# Designing a minibinder for a NUDIX hydrolase

This site on a Eubacteriales NUDIX hydrolase mixes acidic, basic and aromatic side chains. A binder must pair with charges of both signs while covering the rings between them.

Target sequence: MLKLSFYELNTIDDNKLDFAVIACRYNKKWIYVKHKKRNTWEIPGGHKETNENIDTAAKRELYEETGAKKFDLYPICIYSVDRENDKSYGQLYYADVYCFGNLPDYEIEKIKLFDSIPSNLTYPLIQPTLLEKVKQFGVIK

Starting binder, 73 residues: NLTPEEKAFMKANEPTYKKLMKKAVKYKEARREAHDQTGKKLTPAEAGISAEEYAQTRSLRARFYELRIKADQ

Modelled complex:
């Protein structure tokens, strides 16, 4: 069974953070990405690399998965995903994106803008709750 | 707006960067699939990426990211 828990920023050491997830908007619409090997939508994000801090990972993944070049980035909270005998930590961000370059030719097939959360999600037990946390944080104008 | 030295760096390293990034994308996909299925944190070595190759990929990926962002300022 999957369990989500939430933590204040800076209460979990950076070296324990596994991934960054960036709920982001462009022109008041939410940015979702479709991976080439999936038929679902998801919030941009990815794993932190060795010797990379989580803020750097967030900026890099946002660019790599959406092509975003100019944006404001706001850390929101840390969350954990607890599966039986494993626990992983992510840091949740919000971003206002102002400008895109070309979508890098990596694992993402395309991005799409939505007025609200899409119905066909890669992580349906996680991503709706993450989006609500971002909305509740009060950085969205 | 890149300096001439920065432009030369990107030109000289672009072929190596593209080759390394293709392998890195395959690793990212495999790592995510393994994590989704069982929570396993797949290492580069388990995906056939040597420590040297992984370090080179990290270095070039970070530098290319920095320079691509700078080029648009």
């Amino acid at each position: 069974m999957l369990k989500l828990s939430f933590y204040e920023l800076n209460t979990i050491d950076d070296n324990k953070l596994d991934f960054a997830v960036i709920a982001c908007r462009y022109n008041k619409k939410w940015i979702y990405v479709k991976h080439k090997k999936r038929n679902t939508w998801e919030i941009p994000g990815g794993h932190k690399e060795t010797n990379e801090n989580i803020d750097t990972a967030a900026k890099r993944e946002l660019y790599e998965e959406t092509g975003a070049k100019k944006f404001d980035l706001y850390p929101i909270c840390i969350y954990s995903v607890d599966r039986e005998n494993d626990k992983s930590y992510g840091q949740l961000y919000y971003a206002d994106v102002y400008c895109f370059g070309n979508l890098p030719d990596y694992e993402i097939e395309k991005i799409k803008l939505f007025d609200s959360i899409p119905s066909n999600l890669t992580y349906p037990l996680i991503q709706p709750t993450l989006l609500e946390k971002v909305k509740q944080f009060g950085v969205i104008k | 707006n890149l300096t001439p030295e920065e432009k030369a760096f990107m030109k000289a390293n672009e072929p190596t960067y593209k080759k390394l990034m293709k392998k890195a994308v395959k690793y990212k996909e495999a790592r995510r699939e393994a994590h989704d299925q069982t929570g396993k944190k797949l290492t580069p070595a388990e995906a056939g990426i040597s420590a040297e190759e992984y370090a080179q990929t990290r270095s070039l990926r970070a530098r290319f990211y920095e320079l691509r962002i700078k080029a648009d300022q």

All structures and outcomes here are computed, and none is confirmed by experiment. Each mutant alters the best design so far, and its changes carry forward only where stated.

## Both helices and the connecting loop

Binder R58, in helix 2, touches target E49 and hydrogen-bonds to the T50 and N51 backbone. After R58Q, does the binder bind more or less avidly?

Prediction: More avidly, it seems, and the change is kept. Glutamine only rests against target E49, so contacts do not explain the gain.

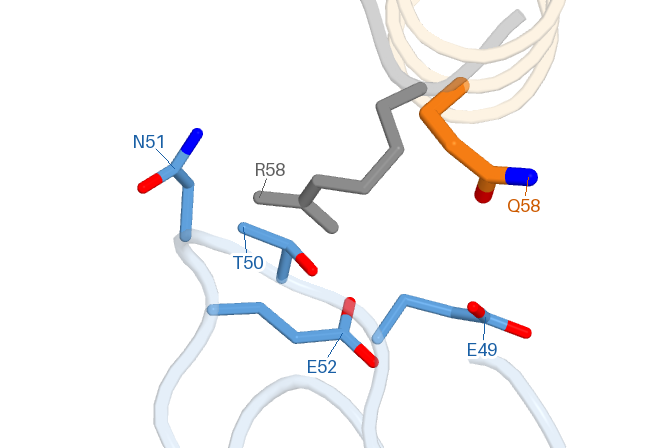
R58Q beside target E49, T50 and N51, with the old side chain gray, the new one orange and target residues blue. In every panel, a dashed line is a polar contact in that particular model; only those that persist from model to model count as bonds in the text.

Binder E33, in helix 1, forms a salt bridge with target R38. Is binding lower or higher after E33G?

Prediction: Much lower. No reliable pose emerges, perhaps because glycine both removes the charge pair and loosens the helix.

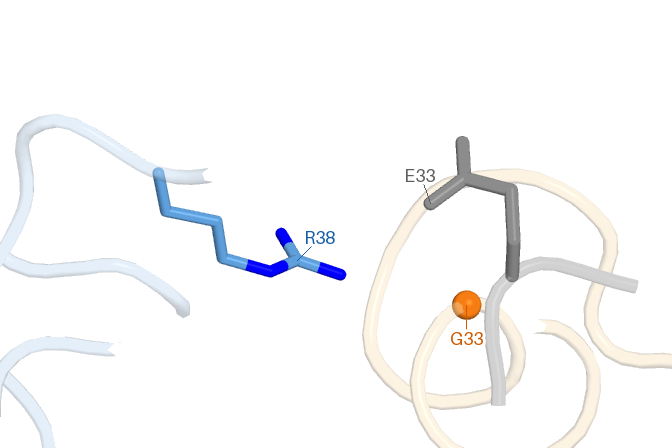
E33G beside target R38.

Binder M21 touches target Y106, K41 pairs with target D18, and I69 meets target Y63, which binder R68 grazes. Which way does M21K+K41W+R68I+I69W shift affinity?

Prediction: Downward. Binder W41 lies against target D18, F19 and H47, and W69 moves to target K69 and F71. Lost charge pairing or Y63 packing may contribute.

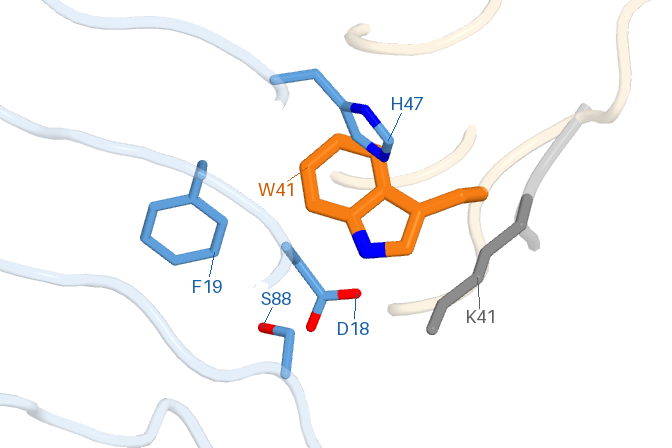
K41W among target D18, F19 and H47.

Binder K28 bridges target E61, E64 and E107, and E29 pairs with target K37. Binder Y65 covers target R60 and Y63, while binder R68 is peripheral. Does K28Q+E29P+Y65L+R68N damage binding?

Prediction: It does, severely. The binder has no dependable placement. Lost salt bridges and a proline within helix 1 are both plausible causes.

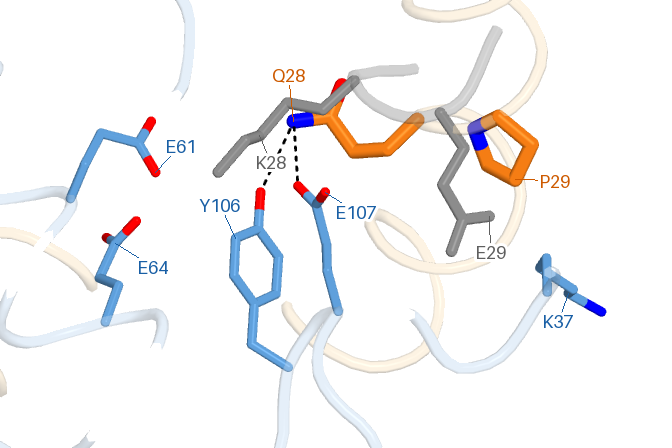
K28Q+E29P near target K37, E61, E64 and E107.

Binder P15 has no steady partner, loop residue T38 skims target D86, and Y65 covers target R60 and Y63. After P15A+T38S+Y65M, is binding more or less avid?

Prediction: Far more avid, and all three changes stay. Methionine keeps tyrosine's partners, while binder H35 gains contact with target H47, and binder Y54 with target T50. Alanine may steady helix 1, or flexible methionine may seat better, but neither is tested alone.

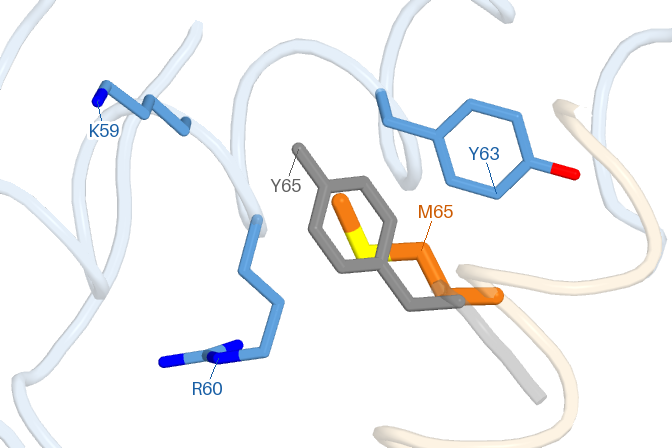
Y65M beside target R60 and Y63.

## The helix ends and the rim

Binder H35 rests on target H47, S38 and G39 brush target D86, and Q58 touches target E49. Is binding lower or higher after H35Q+S38K+G39N+Q58K?

Prediction: Much lower. Binder N39 and K58 bond to the target backbone at D86 and T50, but Q35 scarcely reaches target H47. Losing ring packing or the loop's flexible glycine may outweigh those bonds.

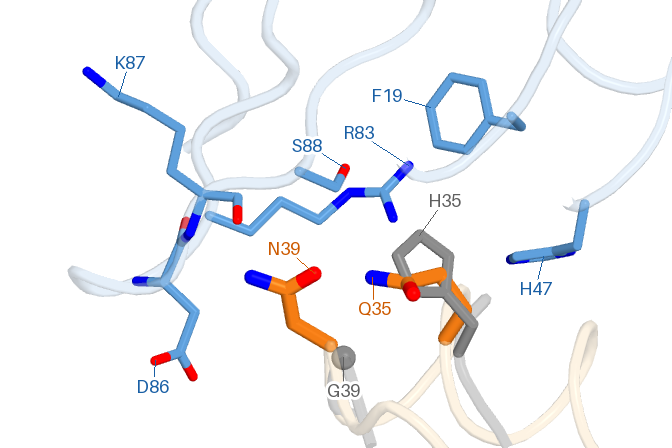
H35Q+G39N near target H47, R83 and D86.

Binder M21 and V25 lie against target Y106, E29 pairs with target K37, and binder H35 meets target H47. Which way does M21L+V25Y+E29Q+H35N move affinity?

Prediction: Sharply downward. Binder Y25 reaches target K37, and N35 bonds to target R83 and S88. The K37 salt bridge and histidine packing both disappear, which may explain the drop.

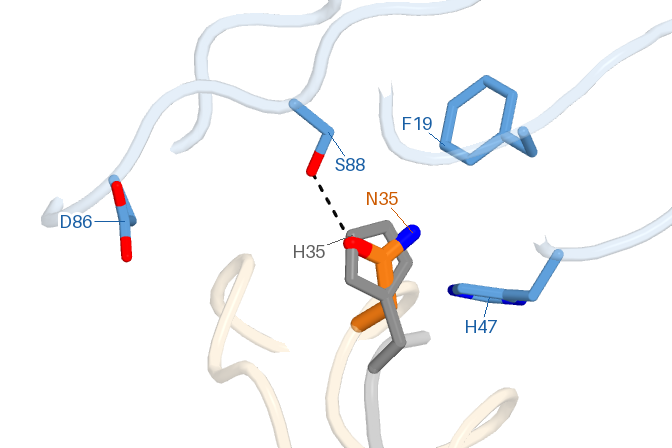
H35N near target F19, H47 and S88.

The binder's terminal Q73 has no steady partner. Does Q73N damage binding?

Prediction: It doesn't; binding is stable. Asparagine only grazes target K69 and K70, probably too lightly to matter.

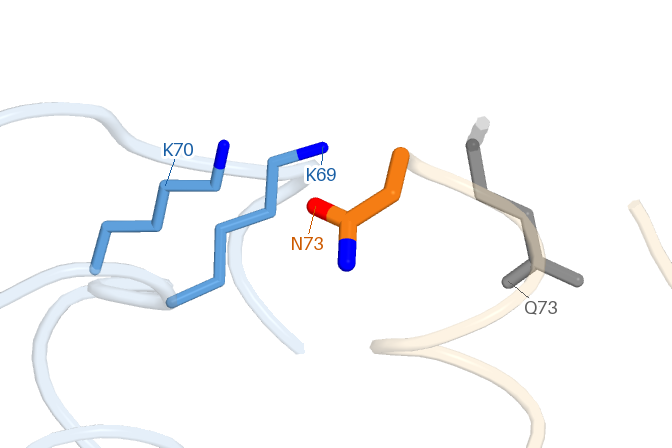
Q73N near target K69 and K70, with the old binder laid onto the new pose.

Binder Y17 hydrogen-bonds to target Y106, and D36 engages target R38 and Y123. Binder R68 and Q73 make little contact. After Y17F+D36E+R68N+Q73N, is binding more or less avid?

Prediction: More avid, and all four changes are kept. Binder E36 retains aspartate's contacts, F17 loses the hydrogen bond, and both asparagines stay peripheral. The contacts offer no clear explanation.

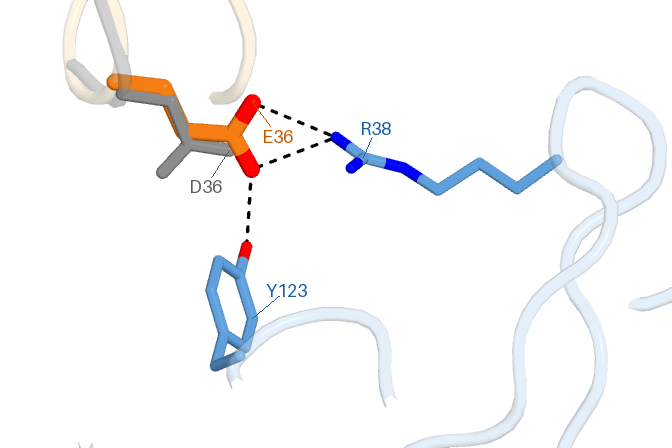
D36E beside target R38 and Y123.

## Around target R38 and Y123

Binder E36 pairs with target R38 and hydrogen-bonds to Y123. Is binding lower or higher after the reversal E36D?

Prediction: Neither; essentially the same. Aspartate holds both partners, suggesting that the preceding gain comes from the other changes.

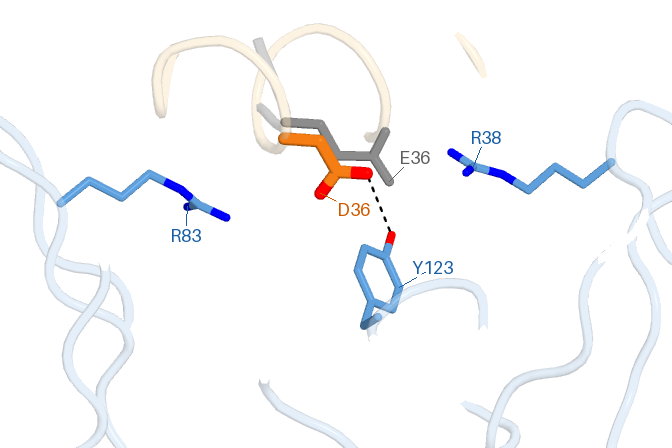
E36D beside target R38 and Y123.

Binder R32 bridges target E42 and hydrogen-bonds to target H35 and Y123, close to the positive R38. Which way does R32L shift affinity?

Prediction: Neither way, apparently. Leucine makes only glancing contacts. Relief from charge repulsion may offset the lost bonds.

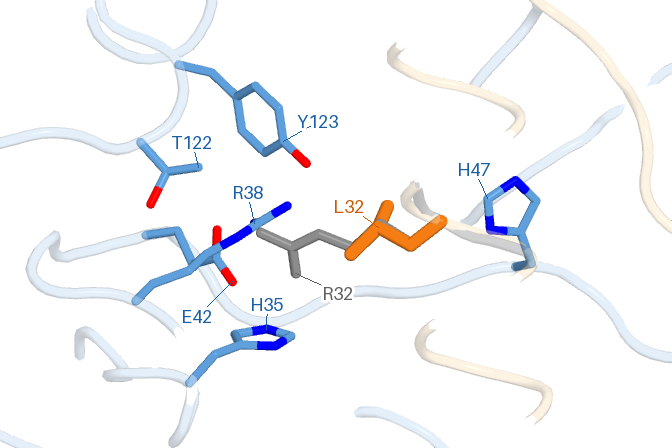
R32L among target H35, R38, E42 and Y123.

Binder H35 touches target F19 and H47, and M65 covers target R60 and Y63. Binder A45 and N73 contribute little contact. Does H35W+A45E+M65E+N73Q damage binding?

Prediction: It doesn't; binding holds steady. Binder W35 spreads across target F19, V81, R83, S88 and Y123. Binder E65 bonds to target Y106 but approaches the negative E64, so gains and losses may cancel.

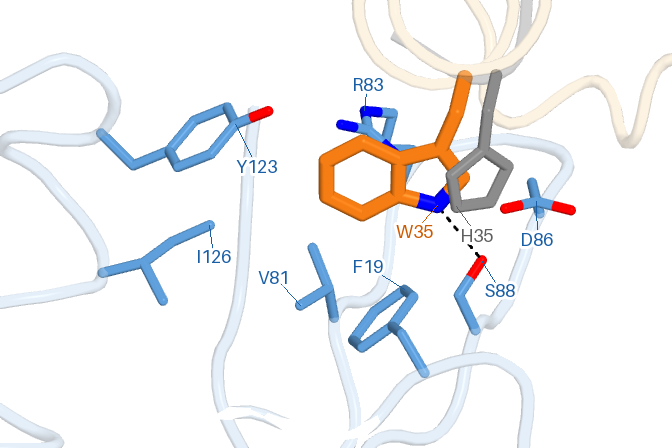
H35W among target F19, V81, R83, S88 and Y123.

Binder M21 touches target Y106, while binder R32, E36 and D72 pair with target E42, R38 and K69, respectively. After M21I+R32K+E36I+D72R, is binding more or less avid?

Prediction: Less avid, it seems. Binder K32 preserves its salt bridge, but I36 and R72 lose theirs. Reversing the charge facing target K69 is one plausible cause.

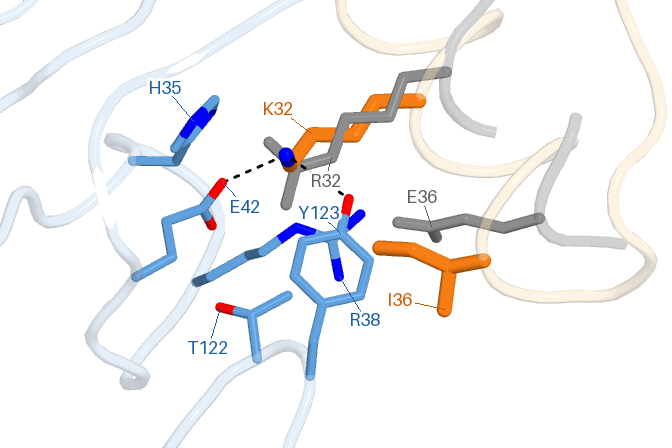
R32K+E36I near target R38, E42 and Y123.

## The acidic patch and its flanks

Binder K28 and R61 together bridge target E49, E61, E64 and E107, and binder M21 meets target Y106. Is binding lower or higher after M21V+K28N+R61G?

Prediction: Far lower. No convincing complex forms. Removing two positive charges from this acidic patch probably hurts, and glycine may also weaken helix 2.

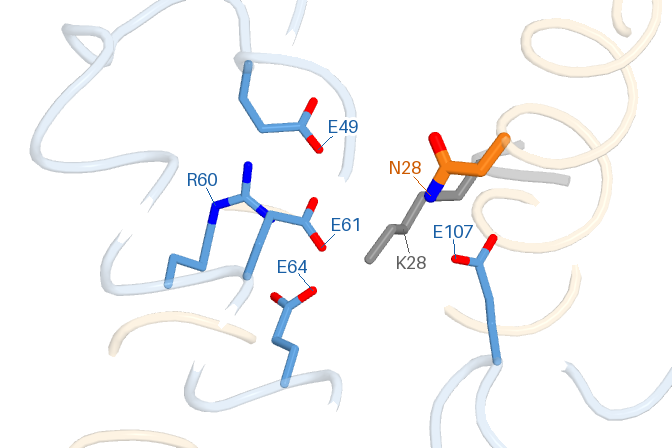
K28N near target E61, E64 and E107.

Binder R31, R32 and E36 pair with target E49, E42 and R38, respectively, and binder Q58 also touches E49. Which way does R31E+R32M+E36M+Q58M move affinity?

Prediction: Steeply downward. The binder shifts, with M32 and M36 settling against target Y123 and all three salt bridges gone. Since R32L is tolerated, placing an acid opposite target E49 is a stronger suspect than losing binder R32.

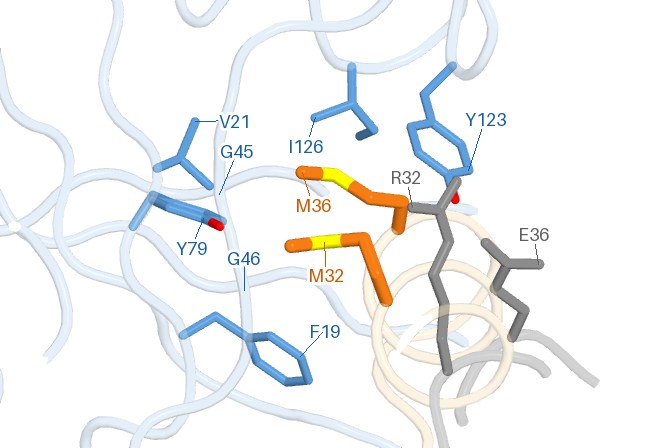
R32M+E36M near target F19, Y123 and I126.

Binder H35 rests on target F19 and H47, while binder M65 and I69 share target Y63. Does H35S+M65E+I69W damage binding?

Prediction: It does, badly. Binder S35 makes scant contact, E65 nears target E64, and W69 leaves target Y63 for K69. M65E is tolerated in the mutant carrying W35, so the missing ring or bulky W69 may make the difference.

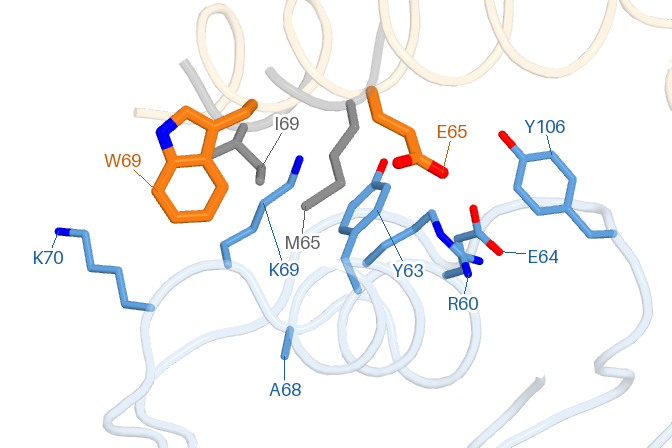
M65E+I69W near target Y63, E64 and K69.

Binder Y27 skims target E49, K28 bridges target E61, E64 and E107, and E29 pairs with target K37. After Y27L+K28Q+E29R, is binding more or less avid?

Prediction: Less avid. Binder Q28 still touches target E107, and R29 target K37, but contact without charge pairing seems a poor substitute.

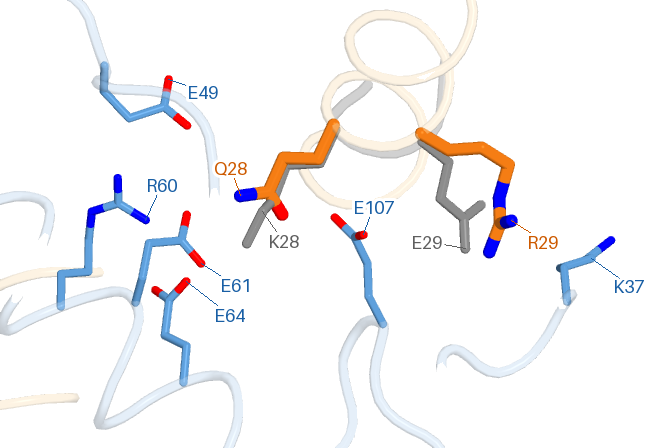
K28Q+E29R near target K37, E61, E64 and E107.

Binder E36 engages target R38 and Y123. Is binding lower or higher after E36N?

Prediction: Neither; about the same. Asparagine keeps only the hydrogen bond to target Y123, suggesting that this position's charge is dispensable.

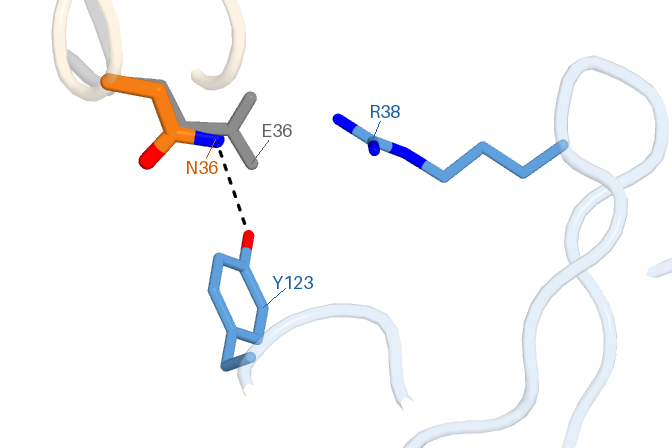
E36N beside target R38 and Y123.

## The whole interface

The best design overall carries P15A+Y17F+D36E+T38S+R58Q+Y65M+R68N+Q73N and is predicted to bind far better than the starting binder.

Final sequence: NLTPEEKAFMKANEATFKKLMKKAVKYKEARREAHEQSGKKLTPAEAGISAEEYAQTQSLRARFMELNIKADN

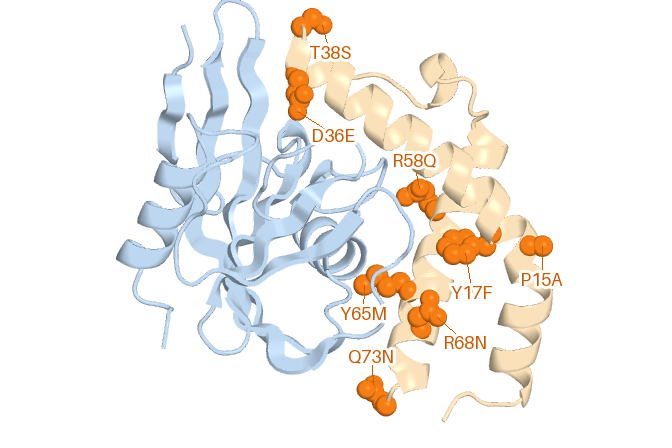
The final complex, with the target pale blue, the binder pale orange and side chains that differ from the start as orange spheres.

The predictions favor positive side chains at binder positions 28, 31 and 61, facing the target's glutamates, and acids at 29, 33, and 72, facing target K37, R38 and K69. They also favor an aromatic ring at binder position 35, glutamine at 58, and methionine at 65 with isoleucine at 69 over target Y63. Binder M21 and V25 cover target Y106, and binder K41 pairs with target D18. Most of these preferences are inferred from grouped changes.

Binder positions 32 and 36 each tolerate losing a salt bridge when changed alone. The predictions argue against removing several charge pairs together, putting glycine or proline within the helices, placing tryptophan at 69, or trading the ring at 35 for a small polar side chain.